Our target was a phage protein from Bacteroidota, possibly just one domain of it.

Target sequence: MNIKLCYLYRDGANYKRYGKVVFENTSLLPLHKIGTAIIASLIEGEWFYAKKWNLPDLHFDKWDNEIDHDYHEYSGIEETEEQPTQGDISDFLKQISNEH

Starting antibody Fv: VH: QVQLVQSGAEVKKPGSSVKVSCKASGGSLDNSVLSWVRQAPGQGLEWMGWILPDLGFTNYAQKFQGRVIITADESSNTAYMELNSLKSEDTAVYYCAKHLIEPKAFKKSSSFFENIIWGQGTMVTVSS VL: DIVLTQTPLSLPVSLGDQASISCRSSQSFLPGYPPPHVHWYLQKPGQSPKLLIYKTSNRASGVPDRFSGSGSGTDFTLKISRVEAEDLGVYFCSQTGGNSRETFGAGTKLELK

A model of the two together, with the target as the first chain:
């Protein structure tokens, strides 16, 4: 089973855009270990920079300095049969744990 | 319920190394981040780094990069912090702290901070 | 790198007083989003730190309701409505960045006049 990571962008006016990516899981990591590693890599257990995580940017088409910011929110992970859109989950987890 | 029990006080010479242990009792190191924080006498708290025992991943504060090694042994539920090339300014109480992470595949909010427990501290004295 | 500035560094009180401790973060966010947080610890002499408040305003288990936390943006406050003898010690605020890297304030010593 592949791993779907769900996340969102919420602007200062509380409008939301939802996104997802799908990773392979060739090492067969249990879902709870994946979730633990992601949460440990988040800002305050909730936020991340999509660019640093090499994930698609969910900002609306027009940047507005009054309400836009750089943060995205983690929503969760689940197993999926959807085709991968990213690489392997193990490589992703190692990358994000090393971000500074 | 879960307790972190650290190894005893140590007296070290400059240039040597110390390895402090931190054993989880009444639980495991699974689903957690284990951090090391030190406190020099009369001073504040200084974060040194953490380990994800589940995967062996570590993250170190820049100040300690190259001198600190944090490890975990799942079979004994014990984490270790080794600090090399000791100097007198490394004299401090060293604490381990465990953050329980409740994995929530599809639910909002797993508070990293609401479930923290601390070890009792290990005094390391570096003197000639 | 986050820098947390606590004021005052020493806070002399009488029992029963209200006490207020400030923590200012060097990290700046857009107003009100995402909401940054600080966490508050009490360390009594010879003891490890104990969590009081997490995510700015949530009391940890077993913490009396005379403790309250507030703030947003870069400015955060811990208040004690009526200081008791067991509240004496050093209070630290903390904040985390990416990868749960933690920064602590220098501490505020709450002590009897």
């Amino acid at each position: 089973m592949n791993i779907k990571l769900c996340y969102l962008y919420r602007d200062g006016a509380n409008y939301k855009r939802y996104g997802k990516v799908v990773f392979e899981n060739t090492s067969l990591l249990p879902l709870h270990k994946i979730g633990t590693a992601i949460i440990a890599s988040l800002i305050e257990g909730e936020w991340f920079y999509a660019k640093k995580w090499n994930l698609p940017d969910l900002h609306f088409d027009k940047w507005d300095n009054e309400i836009d910011h750089d943060y995205h929110e983690y929503s969760g992970i689940e197993e999926t049969e959807e085709q991968p859109t990213q690489g392997d989950i193990s490589d992703f987890l190692k990358q994000i744990s090393n971000e500074h | 319920q879960v307790q972190l029990v650290q190894s005893g006080a140590e007296v070290k010479k400059p240039g040597s190394s110390v390895k402090v242990s931190c054993k989880a009792s009444g639980g495991s190191l699974d689903n957690s981040v284990l951090s090391w924080v030190r406190q020099a006498p009369g001073q504040g708290l200084e974060w040194m780094g953490w380990i994800l025992p589940d995967l062996g991943f570590t993250n170190y504060a820049q100040k300690f990069q190259g001198r600190v090694i944090i490890t975990a042994d799942e079979s004994s539920n014990t984490a270790y912090m080794e600090l090399n090339s000791l100097k007198s300014e490394d004299t401090a109480v060293y604490y381990c702290a465990k953050h329980l992470i409740e994995p929530k595949a599809f639910k909002k909010s797993s508070s990293f901070f609401e479930n923290i427990i601390w070890g009792q501290g290990t005094m390391v004295t570096v003197s000639s | 790198d986050i820098v947390l500035t606590q004021t005052p560094l020493s806070l002399p009180v009488s029992l029963g007083d209200q006490a207020s401790i400030s923590c200012r973060s060097s990290q700046s966010f857009l107003p009100g989003y995402p909401p940054p947080h600080v966490h508050w610890y009490l360390q009594k002499p010879g003891q490890s730190p104990k969590l009081l408040i997490y995510k700015t305003s949530n009391r940890a288990s077993g913490v009396p309701d005379r403790f309250s936390g507030s703030g947003s943006g870069t400015d955060f406050t811990l208040k004690i409505s009526r200081v008791e003898a067991e509240d004496l010690g050093v209070y630290f605020c903390s904040q985390t960045g990416g990868n749960s890297r933690e920064t602590f304030g220098a501490g505020t010593k709450l002590e009897l006049k």

The site ran along the helix bearing H32 to S41, through a turn to E46 and W47, and took in the loop around Y71 and the helix around S97. Target residues carry no prefix, while H: and L: mark the antibody's heavy and light chains, numbered sequentially along each.

A script chose swaps in CDR-H1 (around H:30), CDR-H2 (H:52–59), CDR-H3 (H:102–113), CDR-L1 (L:32–37) and CDR-L3 (L:96–101). Each trial was compared with the parent, the best design so far. All structures and outcomes were computed, and none was checked by experiment.

## Trial 1

We began with H:L52→V + L:G32→N. The leucine lay against A37 and A40, and the glycine had no steady contact.

The pair was predicted to strengthen binding and became the parent. Valine kept only A37, the asparagine found no steady partner, and H:W50 gained packing on S97. Perhaps a shorter side chain let CDR-H2 settle closer.

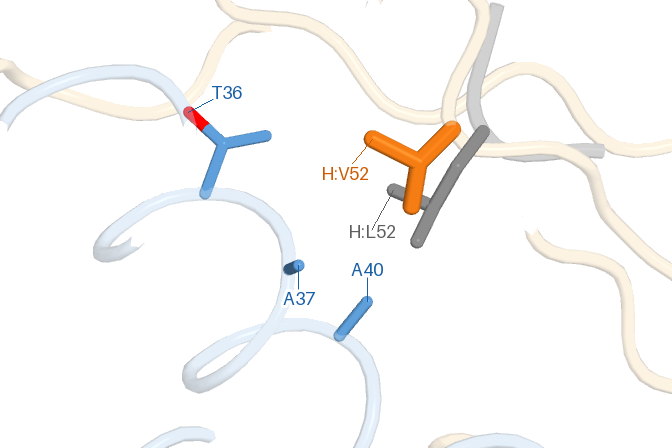
H:L52→V beside T36, A37 and A40, with the old side chain gray, the new one orange and the target blue. Here and below, any dashes link polar atoms that lie close in one sampled model; some don't hold up in repeat predictions, and the text doesn't count them.

## Trial 2

Next came H:N59→Y + H:F106→K + H:K107→N + L:P34→V. H:N59 hydrogen-bonded to the S97 and E99 backbone, H:F106 packed on C6 and G76–E78, H:K107 grazed S75, and L:P34 rested on W47 and Y71.

The set was predicted to be damaging. Tyrosine switched to H100, lysine abandoned the phenylalanine's patch, and valine lost Y71. Light-chain bonds to E44 and E46 also went, leaving several possible causes.

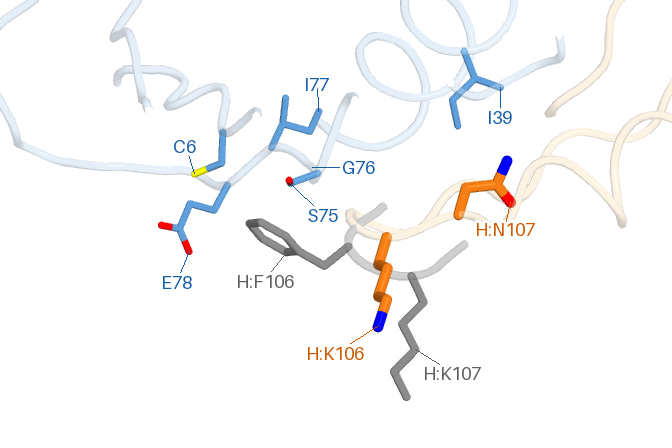
H:F106→K + H:K107→N near C6 and S75–E78.

## Trial 3

H:F106→W + L:Y33→S changed that same phenylalanine and a tyrosine that packed on H69 and hydrogen-bonded to E73.

This was predicted to be advantageous, and both swaps were kept. Neither new residue made more than glancing contact, but L:N32 gained a hydrogen bond to D70 and L:P34 reached I43. Removing the bulky tyrosine may have let CDR-L1 reseat.

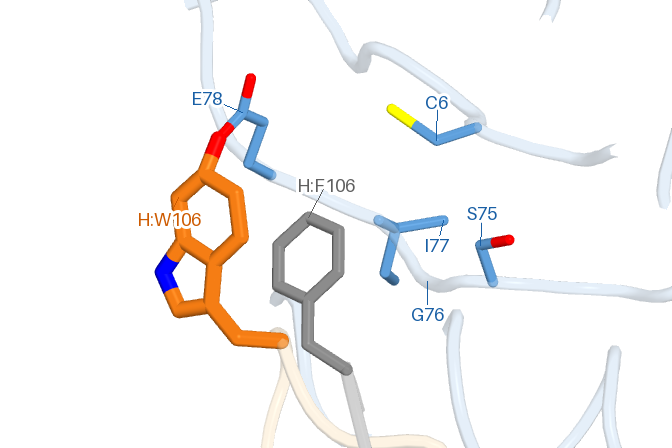
H:F106→W near C6 and S75–E78.

## Trial 4

In H:V52→I + L:S100→D, the valine touched A37, and the serine hydrogen-bonded to the A40 backbone.

Predicted binding weakened. Isoleucine added A40, but aspartate made no steady contact. A carboxylate cannot donate a hydrogen bond to a backbone carbonyl as a hydroxyl can, which may explain the loss.

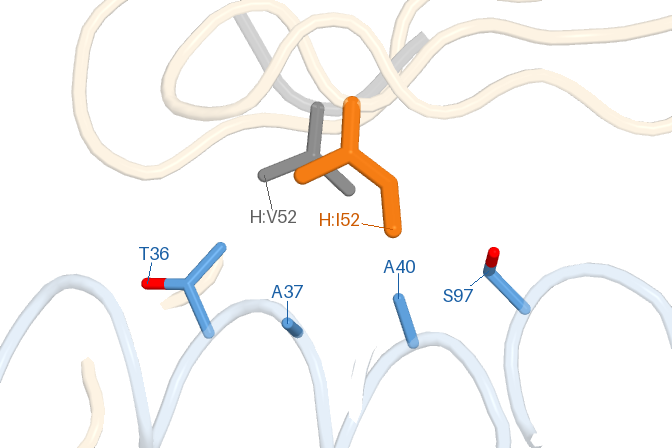
H:V52→I beside T36, A37, A40 and S97.

## Trial 5

H:P103→E + L:S100→I paired a proline that brushed H32 with the same serine.

The prediction called this damaging. Glutamate found no partner, while isoleucine packed on S41 without the serine's bonds. Neighboring L:N99 lost its bonds to S41 too, suggesting a dislodged CDR-L3.

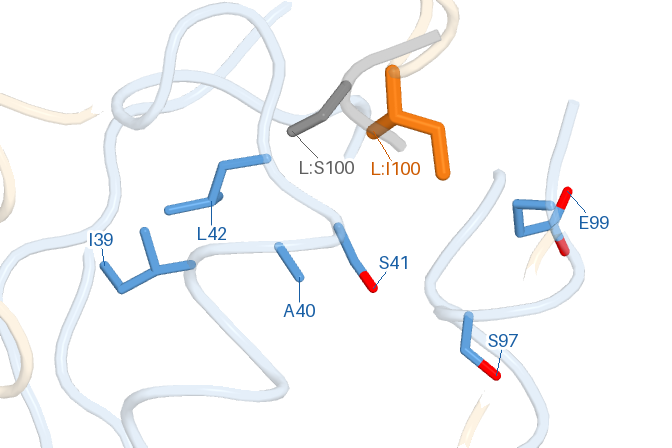
L:S100→I near I39–L42, S97 and E99.

## Trial 6

Then came H:D30→E + H:F57→L + H:K107→Y + L:S33→L. The phenylalanine packed on L93 and K94, the serine skimmed Y49 and Y71, and the others had no steady contact.

Together they were predicted to strengthen binding, giving a new parent. The longer glutamate reached H32, H:N31 hydrogen-bonded to that histidine, and H:L57 added S97. The other new residues touched only lightly. Better coverage of the helices may have helped, though no swap was isolated.

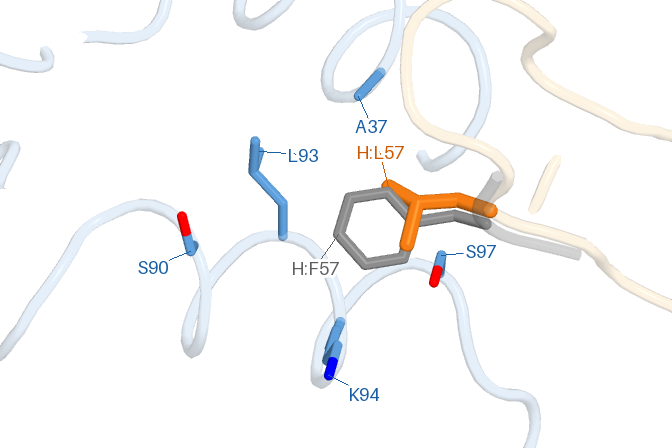
H:F57→L beside L93, K94 and S97.

## Trial 7

Consider H:D54→W + H:S109→R + L:T96→H + L:G98→V. The aspartate lay against K33 and the threonine hydrogen-bonded to E44. The serine grazed G45 and E46, and the glycine L42 and I43.

These were predicted to weaken binding. Arginine formed a salt bridge with E73 but approached the like-charged R10, and valine packed on I43 and H100. Tryptophan and histidine scarcely met K33 and E44, so the larger side chains probably fitted those charged partners poorly.

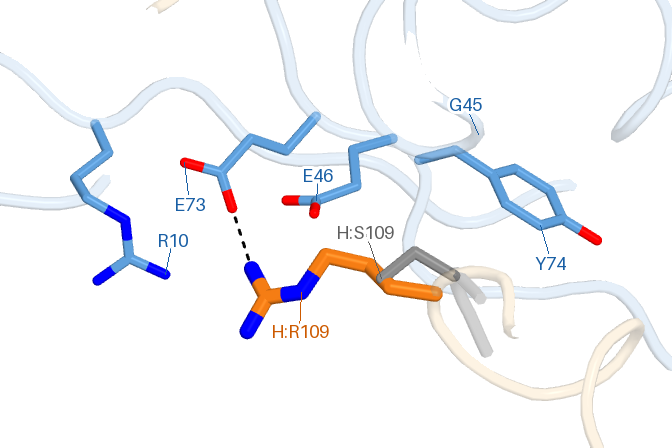
H:S109→R among R10, E46 and E73.

## Trial 8

H:N31→G + H:K108→L + H:S110→M + L:H37→K replaced the asparagine bonded to H32, plus residues that respectively brushed Y74 and S75, I39, and E44.

Here the predicted effect was damaging. Leucine packed on Y74 and lysine on E44, but glycine lost the H32 bond and methionine had no steady contact. Lost contacts with K33, A37 and D70 elsewhere may have outweighed the gains.

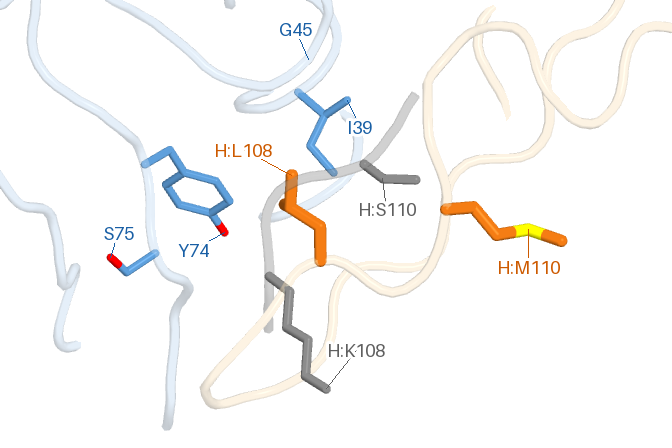
H:K108→L + H:S110→M near I39, Y74 and S75.

## Trial 9

In H:S28→T + H:L57→F + H:Y107→K + H:S109→G, only the leucine packed firmly, on L93, K94 and S97.

The changes were predicted to be tolerated, and the parent stayed. Phenylalanine covered the same residues, and the rest remained peripheral. Undoing two swaps from trial 6 without cost hinted that its gain came from H:E30 or L:L33.

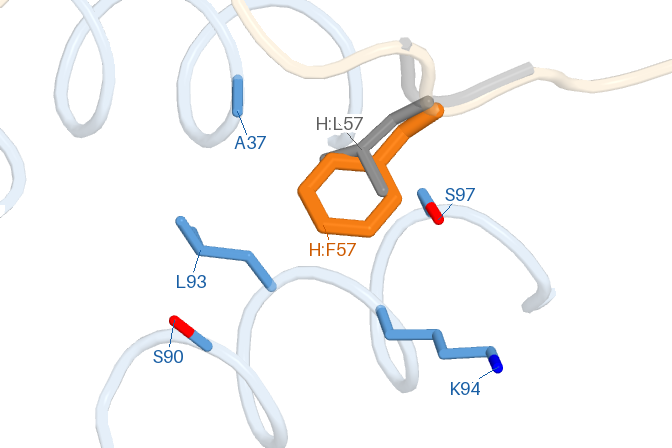
H:L57→F beside L93, K94 and S97.

## Trial 10

H:N31→W + H:L57→Y revisited the partner of H32 and the leucine on L93, K94 and S97.

The pair was predicted to weaken binding. Both rings kept the packing, but tryptophan lost the hydrogen bond. Since phenylalanine had fitted at H:57, the cost plausibly lay in tyrosine's hydroxyl or the change at H:31.

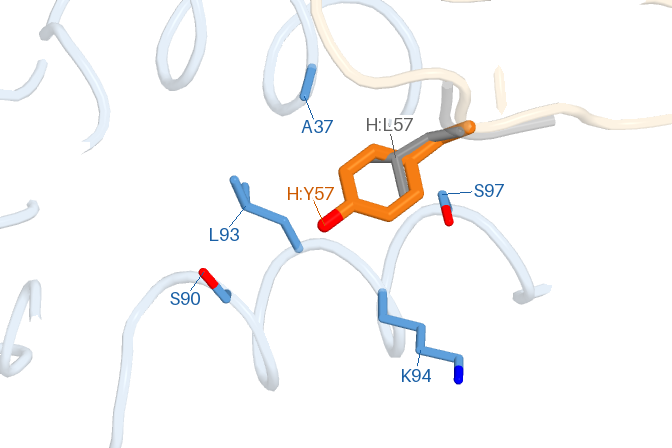
H:L57→Y beside L93, K94 and S97.

## Trial 11

Next was H:L57→F + H:E102→P + H:W106→I + L:S100→G. Alongside the same leucine, the glutamate had no steady contact, the tryptophan skimmed L31, G76 and I77, and the serine now bonded to both the A40 and L42 backbone.

This was predicted to be severely damaging, even though isoleucine packed on L31, H32, G35 and I77. Glycine lost the serine's bonds, and CDR-H1 let go of H32. Proline may also have distorted CDR-H3.

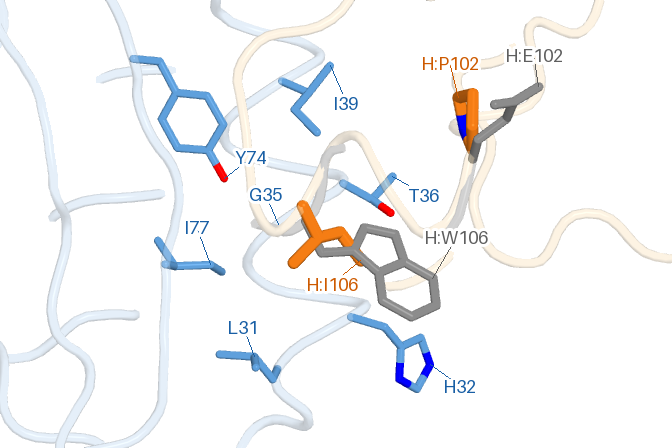
H:W106→I + H:E102→P near L31, H32, G35 and I77.

## Trial 12

H:Y107→I + L:S100→F changed a tyrosine grazing S75 and the serine bonded to A40 and L42.

Weaker binding was predicted. Isoleucine stayed peripheral, phenylalanine made neither bond, and L:N99 lost its backbone bond to S41. With H:107 so lightly engaged, losing the serine was the likelier cause.

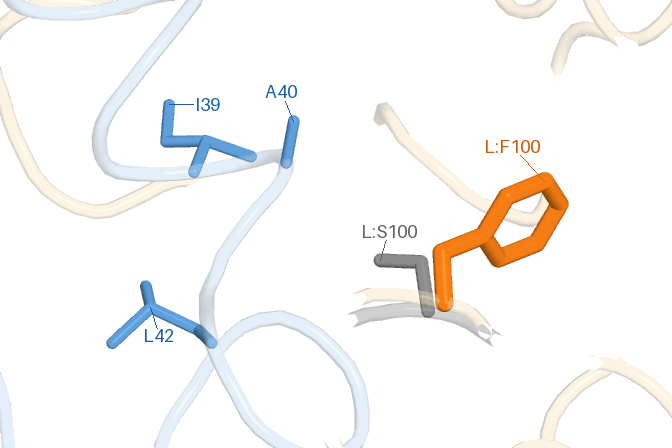
L:S100→F near I39, A40 and L42.

## Trial 13

H:Y107→I + H:F113→P + L:G98→M + L:S100→T took those positions again, adding a phenylalanine that brushed E44 and the glycine beside L42 and I43.

The combination was predicted to be damaging. Methionine reached Y49 and Y71, while proline had no steady contact. Despite its hydroxyl, threonine merely packed on S41, perhaps because its branch did not fit.

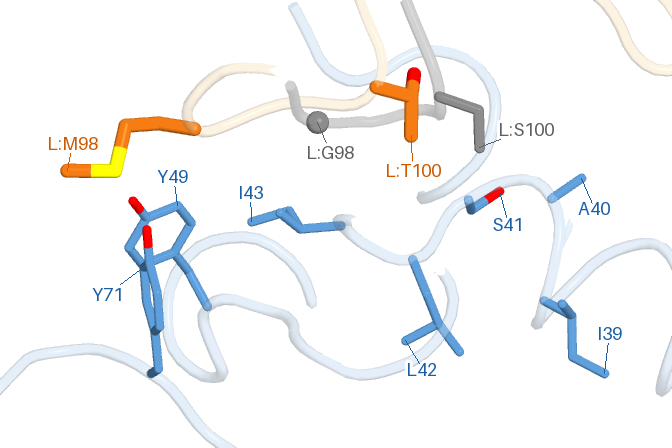
L:S100→T + L:G98→M near A40–I43, Y49 and Y71.

## Trial 14

Now take H:L55→F + L:P34→G + L:T96→E + L:S100→G. The leucine packed on L29 and K33, and the proline on I43, W47 and Y71. The threonine bonded to E44, and the serine to A40 and L42.

Predicted binding fell sharply. Phenylalanine added A37 and L93, but both glycines kept only faint contact. Glutamate hydrogen-bonded to E44 yet put like charges together, probably compounding the damage.

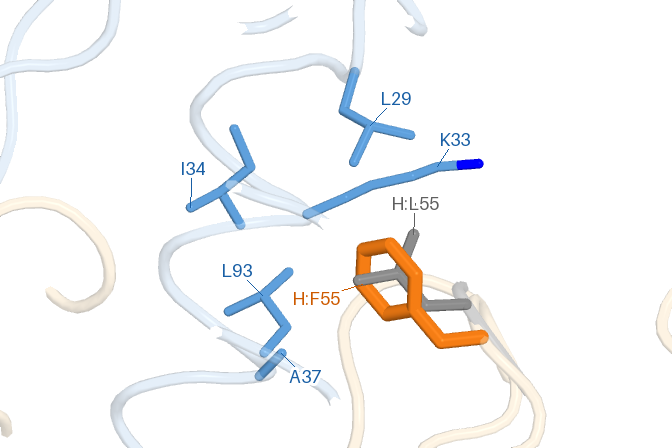
H:L55→F among L29, K33, A37 and L93.

## Trial 15

H:Y107→P + L:P34→G combined the tyrosine near S75 with the proline on I43, W47 and Y71.

This was predicted to weaken binding greatly. Glycine only grazed W47, and neighboring CDR-L1 residues shifted partners. The lost ring had probably supplied both packing and rigidity, although the new proline could have strained CDR-H3.

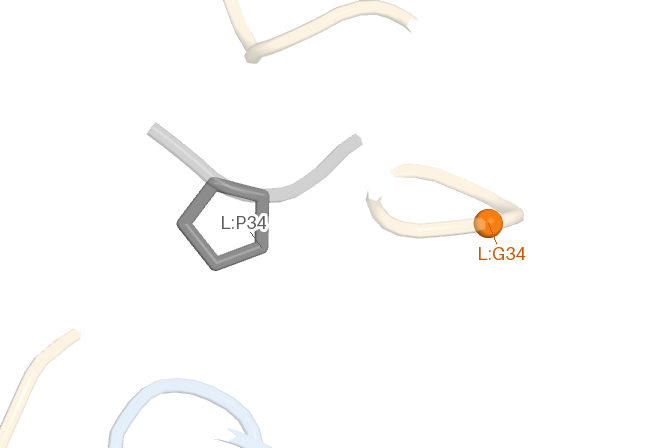
L:P34→G with the old binder laid onto the new pose, where no target residue is close enough to draw.

## Trial 16

In H:S109→A + H:F113→A + L:N32→L + L:R101→L, the heavy-chain residues lightly touched the E44–E46 stretch. The asparagine hydrogen-bonded to Y49 and D70, and the arginine formed a salt bridge with E99.

A damaging effect was predicted. H:A109 packed on E46 and L:L32 on H69, but neither leucine kept the polar links, a likely cost beside acidic partners.

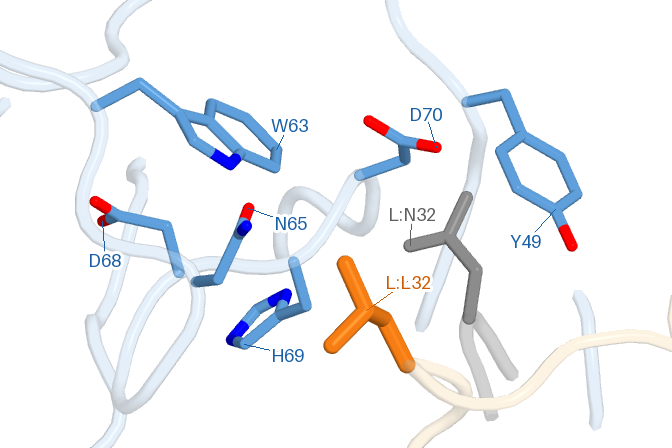
L:N32→L near Y49, H69 and D70.

## Trial 17

H:Y107→L + H:K108→R changed residues that skimmed the strand at Y74 and S75.

Predicted binding was about unchanged, so the parent stayed. Leucine had no steady contact, and arginine formed a salt bridge with E46. CDR-H1 loosened on H32, possibly offsetting that gain.

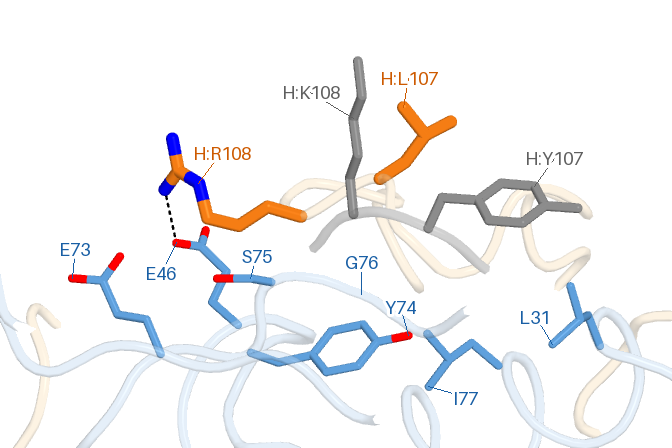
H:K108→R + H:Y107→L near E46, Y74 and S75.

## What this target wanted

The best design came from trial 6 and carried H:D30→E + H:L52→V + H:F57→L + H:F106→W + H:K107→Y + L:G32→N + L:Y33→L. It had a confidently modelled interface and was predicted to bind far better than the start.

Final sequence: VH: QVQLVQSGAEVKKPGSSVKVSCKASGGSLENSVLSWVRQAPGQGLEWMGWIVPDLGLTNYAQKFQGRVIITADESSNTAYMELNSLKSEDTAVYYCAKHLIEPKAWYKSSSFFENIIWGQGTMVTVSS VL: DIVLTQTPLSLPVSLGDQASISCRSSQSFLPNLPPPHVHWYLQKPGQSPKLLIYKTSNRASGVPDRFSGSGSGTDFTLKISRVEAEDLGVYFCSQTGGNSRETFGAGTKLELK

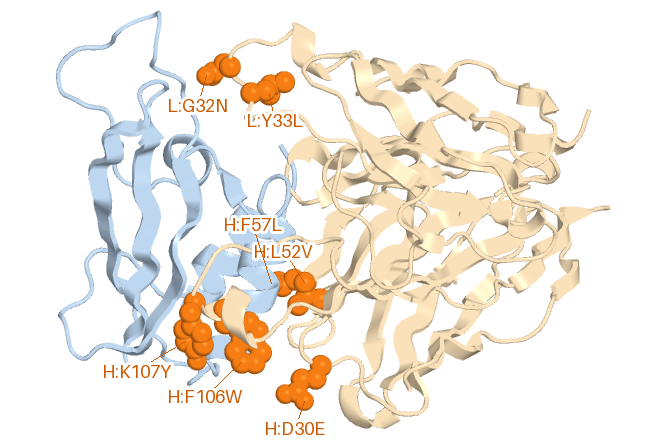
The final complex, with the target pale blue, the binder pale orange and side chains differing from the start as orange spheres.

Because swaps always came in groups, these lessons are inferences. The predictions favored serine at L:100, bonded to the target's backbone, and proline at L:34, against I43, W47 and Y71. Every trial replacing either fared worse. They also favored polar partners for the acidic residues: L:T96 and L:H39 for E44, L:K55 for E46, L:N32 for D70, and L:R101 for E99.

On the helices, they favored valine at H:52, leucine or phenylalanine at H:57, and perhaps H:E30 and H:N31 beside H32. H:107 accepted tyrosine, lysine or leucine.

They argued against glycine at L:34 or L:100, an acid facing E44, new prolines in CDR-H3, and extra packing bought at the price of existing hydrogen bonds.